# Mutating a minibinder against a Thermomonospora FMN-binding protein

How does a helical protein grip a β-sheet on which greasy side chains lie among arginine and lysine? Covering nonpolar surface is generally favorable, but taking water away from a charge is costly. That is the problem posed by this site on the target, a pyridoxamine 5'-phosphate oxidase-related FMN-binding protein from Thermomonospora.

Target sequence: MPSSLTVPDRFPAAADAPRRRIQRLRSAESLRLAGTSPLGRLVFNLYGVPTIRPVNHIVEGEDIIFRTHGDSAVVEALGTGEMLVAYEVDHFDLDARLGWSVVINGTARRVLDVREAARYLALTDPWLDNGRDKNYVIRIRPKLVFGFQVVPDEE

Starting minibinder, 87 residues: MTEEERAREEVLDLARQLLREWDRFYDMRDAGSSRADLDAVRAEMTRLYNAVRREIRDNPFFADDPLKFQLLSILDAAREFLARPDR

The binder meets the target with helices 1 and 3. Each round mutates the incumbent, the best design so far, and is judged against it. All structures and binding outcomes here are computed, and none is measured.

## Round 1: aspartate in place of Arg16, tyrosine in place of Leu19

Q: Does binding get worse or better with these helix 1 mutations?

A: Far worse, the prediction says. Arg16 hydrogen-bonds to the backbone of target Lys143, and Leu19 rests against target Arg24 and Phe146. The variant finds no reliable pose, and the charge reversal cannot be separated from the added bulk.

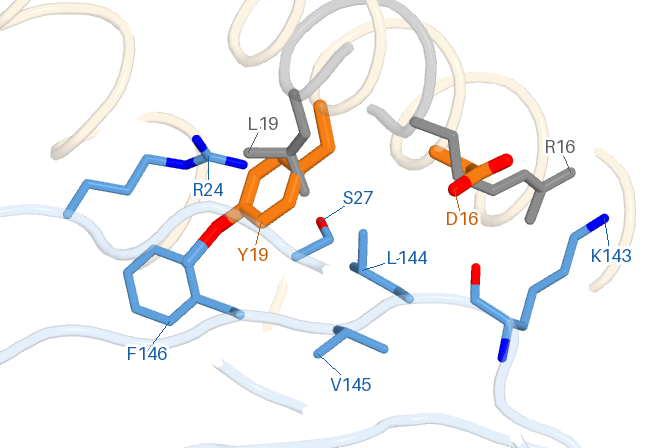
Aspartate in place of Arg16 and tyrosine in place of Leu19 (old side chains gray, new orange), with target Arg24, Lys143 and Phe146 (blue). Here and below, any dashes link polar atoms that lie close in one sampled model; the description keeps to bonds found in a majority of the models.

## Round 2: aspartate in place of Glu9, tyrosine in place of Ala77

Q: What is the net effect on binding?

A: Essentially none is predicted. The shorter acid keeps helix 1's salt bridge to target Lys143. On helix 3, Ala77 only grazes target Phe146, whereas tyrosine lies against Ile22, Phe146 and Phe148. Binder Leu67 loses target Asn105, perhaps offsetting that gain. Neither mutation is kept.

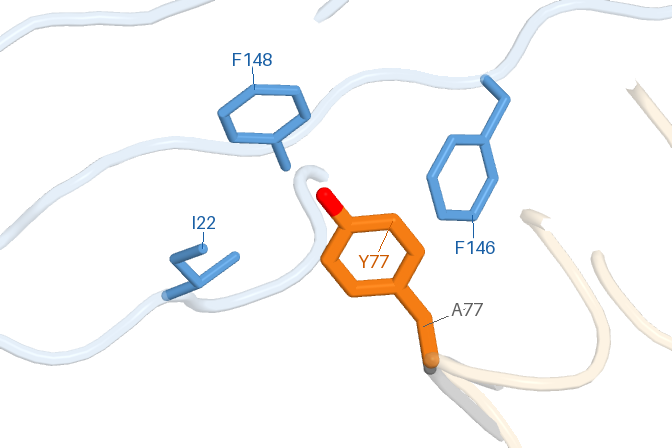
Tyrosine in place of Ala77, with target Ile22, Phe146 and Phe148.

## Round 3: asparagine in place of Leu19, lysine in place of Gln70

Q: Does this pair weaken or strengthen the association?

A: It greatly weakens the modelled association. Asn19 trades leucine's packing for a hydrogen bond to the backbone of target Val145. On helix 3, position 70 shifts from target Val103 to Leu144, and Leu67 loses target Asn105. Polar groups may suit this greasy patch poorly, but either mutation could be responsible.

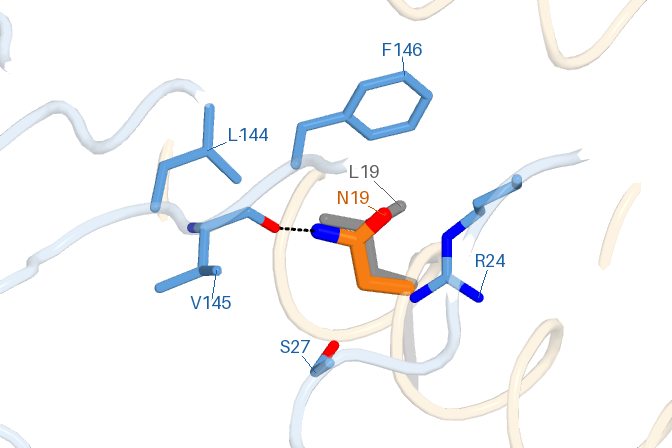
Asparagine in place of Leu19, with target Arg24, Val145 and Phe146.

## Round 4: lysine in place of Arg8, threonine in place of Asp23

Q: Is binding better or worse with these helix 1 mutations?

A: It is predicted to be far worse. Arg8 leans on target Leu84, while Asp23 pairs with target Arg24 and hydrogen-bonds to Ser27. Losing the acid is a plausible cause, but the variant has no dependable pose to confirm it.

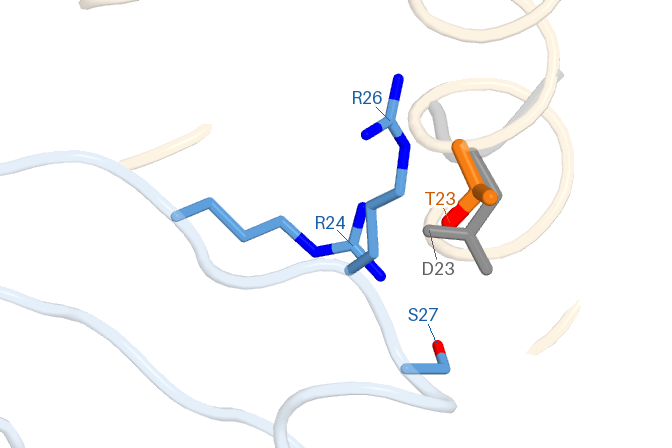
Threonine in place of Asp23, overlaid on the incumbent's pose, with target Arg24, Arg26 and Ser27.

## Round 5: glutamate in place of Tyr26

Q: What does this helix 1 mutation do to binding overall?

A: It brings a large predicted loss. Tyr26 lies against target Arg26 and hydrogen-bonds to it through its own backbone. Glutamate instead forms a salt bridge with target Arg24, which binder Leu19 stops touching. One ion pair apparently does not repay those losses.

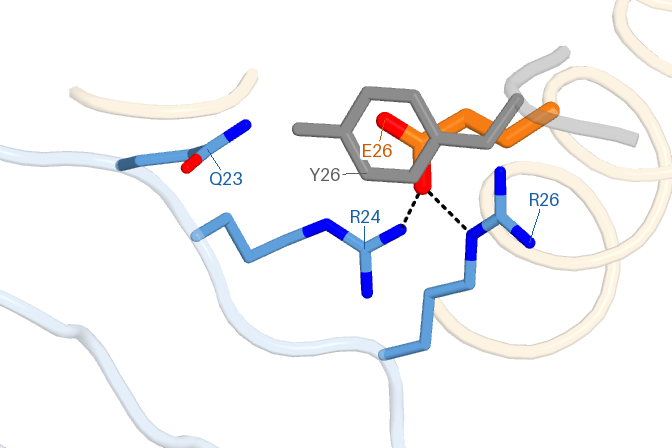
Glutamate in place of Tyr26, with target Arg24 and Arg26.

## Round 6: glutamate in place of both Leu19 and Tyr26

Q: Do these two acids loosen or tighten the association?

A: They are expected to loosen it. Glu19 gives up leucine's packing for a hydrogen bond to target Ser27. Glu26 now pairs with both target Arg24 and Arg26, and the latter gains binder Asp23 as a partner while losing Asp30. The double bridge may explain why the setback is milder than with Glu26 alone.

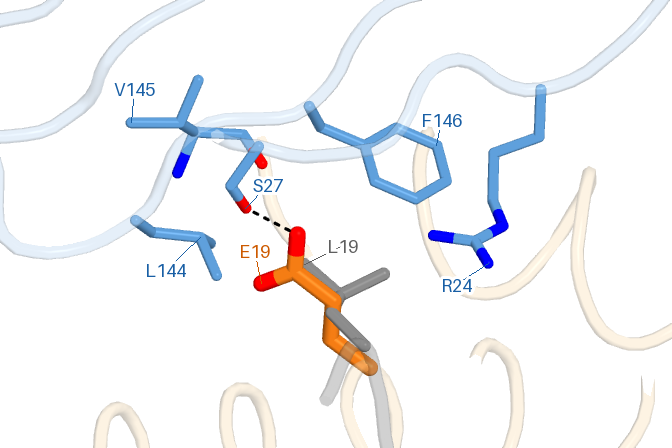
Glutamate in place of Leu19, with target Arg24, Ser27 and Phe146.

## Round 7: tryptophan in place of Arg16, tyrosine in place of Asp23

Q: Does binding get worse or better with two added aromatics?

A: Far worse, by prediction, and no convincing pose emerges. The rings replace residues that bond to the backbone of target Lys143 and to target Arg24 and Ser27. Crowding or lost polar contacts at either position could explain it.

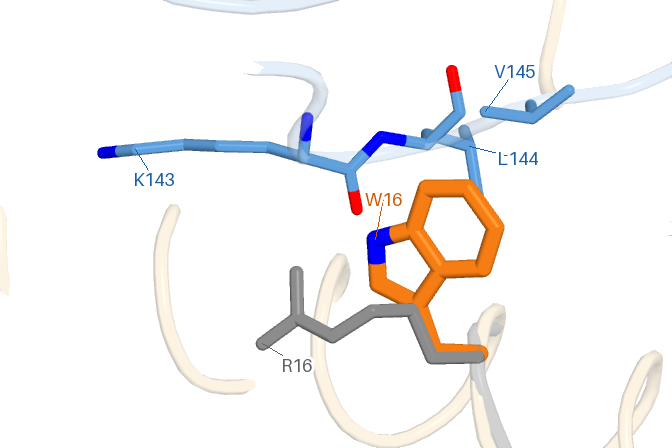
Tryptophan in place of Arg16, overlaid on the incumbent's pose, with target Lys143, Leu144 and Val145.

## Round 8: tyrosine in place of Arg29, valine in place of Pro66

Q: What is this pair's net effect on binding?

A: A predicted gain, and the variant becomes the incumbent. Position 29 on helix 1 makes no lasting target contact before or after. Pro66 on helix 3 makes none either, but valine reaches target Ala86, while binder Asp64 and Leu67 settle against target Leu84. The extra nonpolar packing suggests a role for valine, though neither mutation is tested alone.

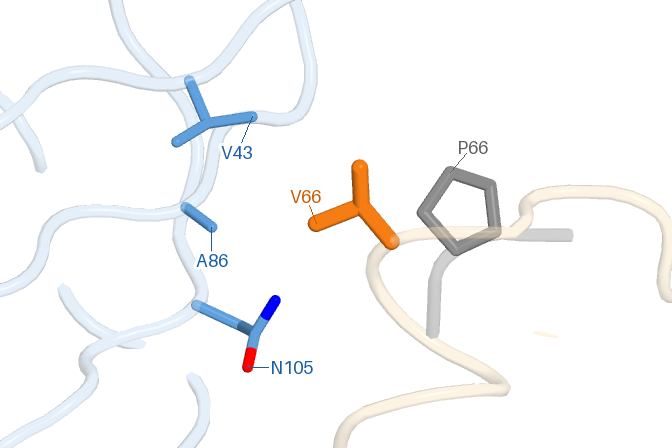
Valine in place of Pro66, with target Val43, Ala86 and Asn105.

## Round 9: glutamate in place of Arg84

Q: Does this charge reversal weaken or strengthen the association?

A: Neither, as modelled, and it is not kept. This binder loop position has no stable target contact with either charge. Binder Asp64 and Val66 lose their packing at no evident cost.

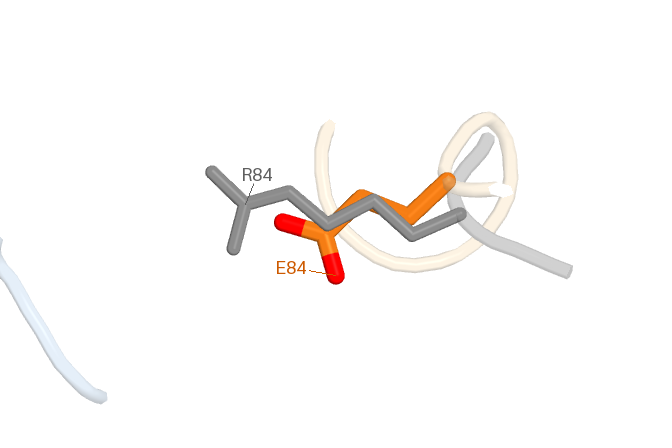
Glutamate in place of Arg84, with no target residue near enough to draw.

## Round 10: aspartate in place of Trp22

Q: Is binding worse or better with this helix 1 mutation?

A: Predicted binding is far worse. Trp22 rests against target Arg24, and aspartate keeps that contact while adding a salt bridge. Binder Gln70 also gains target Asn105 and Phe146. However, Tyr26 loses a hydrogen bond it makes in this incumbent to the backbone of target Arg24, and binder Asp64 and Val66 lose their packing. A small charge seemingly cannot replace the broad ring.

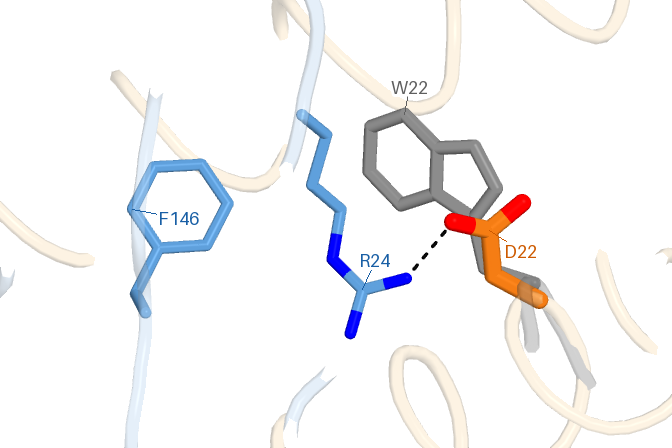
Aspartate in place of Trp22, with target Arg24 and Phe146.

## Round 11: asparagine in place of Asp23, valine in place of Tyr26

Q: On balance, what happens to binding?

A: Little change is predicted, so the incumbent stays. Asn23 swaps the salt bridge to target Arg24 for a hydrogen bond and loses target Ser27, but its backbone bonds to target Arg26. Val26 hardly reaches that arginine, and binder Asp30 loses its bridge to it. Asparagine's hydrogen bonds may compensate, suggesting that charge at position 23 is not essential.

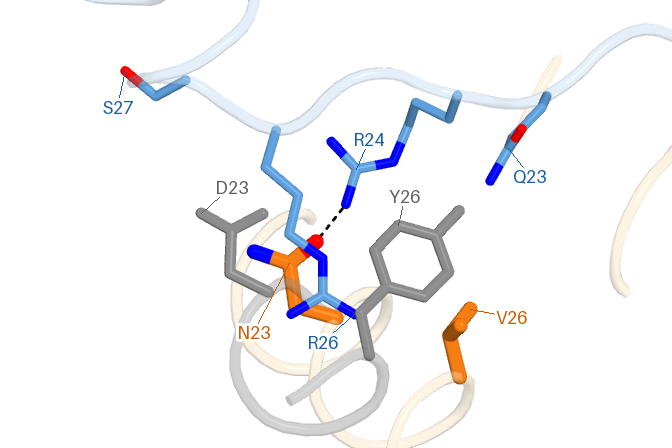
Asparagine in place of Asp23 and valine in place of Tyr26, with target Arg24, Arg26 and Ser27.

## Round 12: leucine in place of Tyr26

Q: Does leucine strengthen or weaken the association?

A: It is expected to do neither, and is not kept. The hydrogen bond to the backbone of target Arg24 goes, but the packing and backbone bond with target Arg26 remain. The aromatic ring appears dispensable.

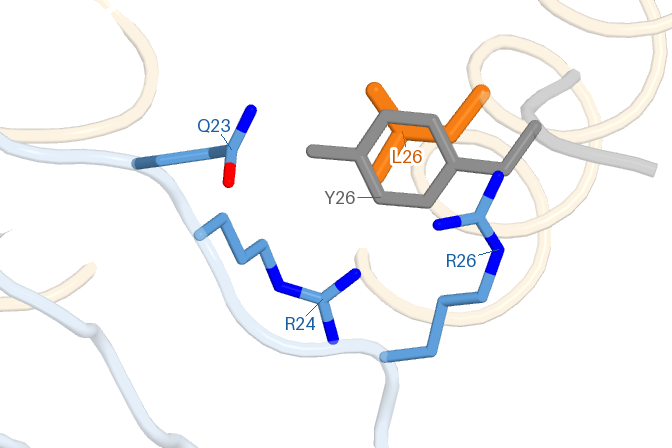
Leucine in place of Tyr26, with target Arg24 and Arg26.

## Round 13: glutamine in place of Arg16

Q: Does binding get worse or better with a neutral amide here?

A: Neither, the prediction says, and Arg16 stays. Glutamine preserves both the packing against target Lys143 and the hydrogen bond to its backbone, so these probably matter more than charge. Binder Asp13 gains a salt bridge to that lysine, while Asp64, Val66 and Leu67 lose contacts with target Leu84 or Ala86.

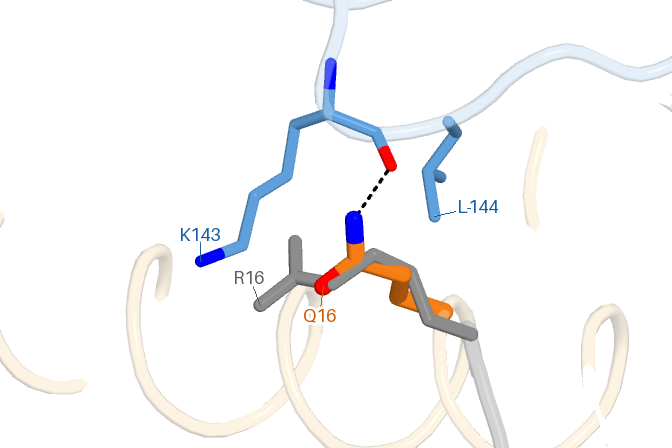
Glutamine in place of Arg16, with target Lys143 and Leu144.

## Round 14: aspartate in place of Leu19

Q: What is the net effect of this single mutation?

A: A large loss in computed binding. Aspartate forms a salt bridge with target Arg24 and hydrogen bonds to it and Ser27, but gives up leucine's packing, including against target Phe146. Binder Asp23 loses target Ser27, and binder Leu12 loses target Lys143. The acid probably sacrifices nonpolar cover while competing for a neighbor's partners.

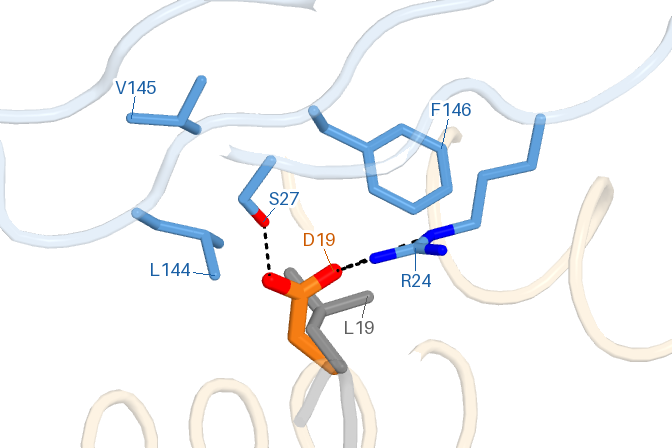
Aspartate in place of Leu19, with target Arg24, Ser27 and Phe146.

## Round 15: arginine in place of Leu19, proline in place of Arg87

Q: Does this pair loosen or tighten the association?

A: It is predicted to loosen it greatly, leaving no trustworthy pose. Arg87, at the binder's end, has no persistent target contact. Suspicion therefore falls on Arg19, which would put a positive charge beside target Arg24.

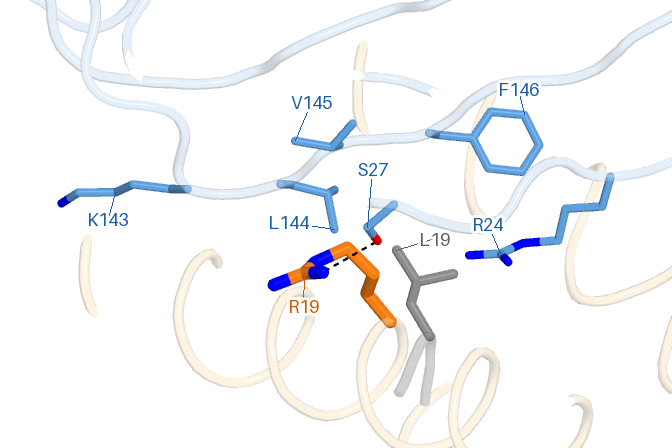
Arginine in place of Leu19, with target Arg24, Lys143 and Phe146.

## Round 16: phenylalanine in place of Leu19, methionine in place of Asp30

Q: Is binding better or worse with these nonpolar residues on helix 1?

A: Far worse in the model, which cannot place the binder with confidence. Phenylalanine may be too bulky for leucine's spot, and methionine cannot keep Asp30's salt bridge to target Arg26. That bridge disappears harmlessly in round 11, which points tentatively to phenylalanine.

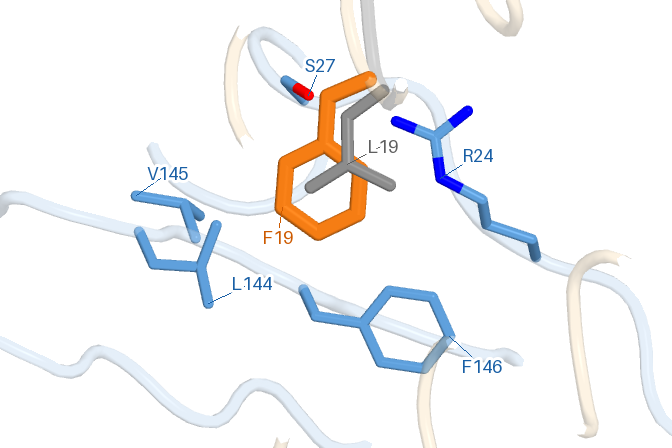
Phenylalanine in place of Leu19, overlaid on the incumbent's pose, with target Arg24 and Phe146.

## Round 17: glutamine in place of Asp27

Q: What does this helix 1 mutation do to binding overall?

A: It causes a large predicted loss, with no reliable pose. Asp27 forms a salt bridge with Arg26 on a target loop. Glutamine is neutral and longer, so the short acid probably serves as an anchor.

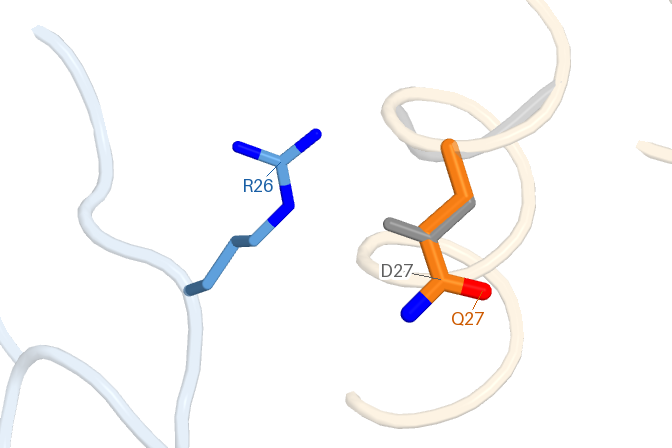
Glutamine in place of Asp27, overlaid on the incumbent's pose, with target Arg26.

## Round 18: glutamate in place of Tyr26

Q: Does this mutation weaken or strengthen the present incumbent's association with the target?

A: It strengthens the predicted association, and is kept. Glutamate trades tyrosine's packing and hydrogen bonds for salt bridges with both target Arg24 and Arg26. Binder Asp23 adds a bridge to target Arg26 but releases Ser27, and binder Glu9 loses its bridge to target Lys143.

In round 5, without Tyr29 and Val66, the same mutation reaches only one arginine and fares far worse. Those residues may seat the binder so that the fuller charge network pays off, though the contacts do not show how.

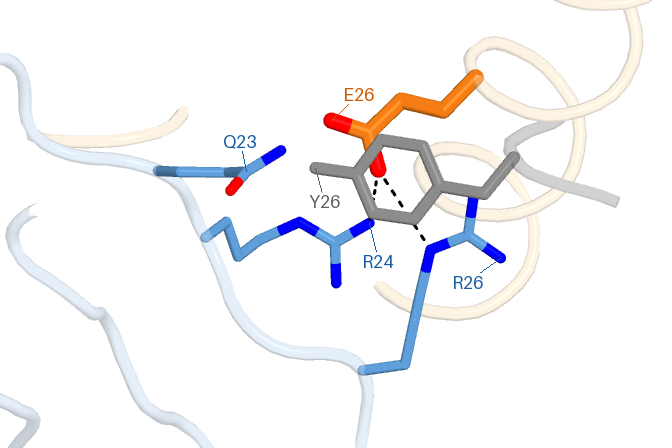
Glutamate in place of Tyr26, with target Arg24 and Arg26.

## The resulting design

The best design comes from round 18 and carries glutamate in place of Tyr26, tyrosine in place of Arg29 and valine in place of Pro66. It is predicted to bind far better than the start, with a confidently modelled interface.

Final sequence: MTEEERAREEVLDLARQLLREWDRFEDMYDAGSSRADLDAVRAEMTRLYNAVRREIRDNPFFADDVLKFQLLSILDAAREFLARPDR

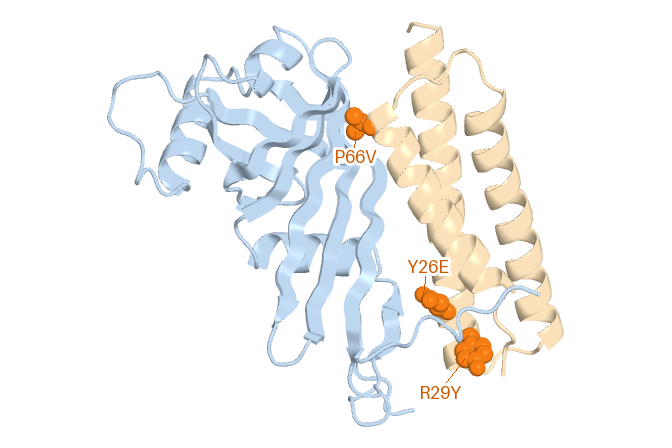
The final complex, target pale blue and binder pale orange, with side chains that differ from the start as orange spheres.

## What this target wants from a binder

The predictions favor acids on helix 1 facing target Arg24 and Arg26. Binder Asp23 and Glu26 engage both arginines, and Asp27 holds the second. Glutamine at 27 is costly, whereas asparagine at 23 is tolerated alongside Val26. Glu26 improves on the incumbent only with Tyr29 and Val66 present.

Beside these charges, the predictions favor nonpolar cover for target Phe146, supplied by binder Leu19 and Trp22. Aspartate at either position does badly despite making a salt bridge, and every variant that replaces Leu19, whether with a polar, charged or aromatic residue, loses ground. Position 16 appears to need a flexible hydrogen-bond donor, arginine or glutamine, for the backbone of target Lys143.

Along helix 3, the favored design packs Val66, Leu67, Gln70 and Ile74 across the target's strands, while a larger ring at 77, tried alongside Asp9, brings no predicted benefit. Above all, the predictions favor adding acids where they can reach both arginines, and avoiding those that cost the binder its central leucine or tryptophan.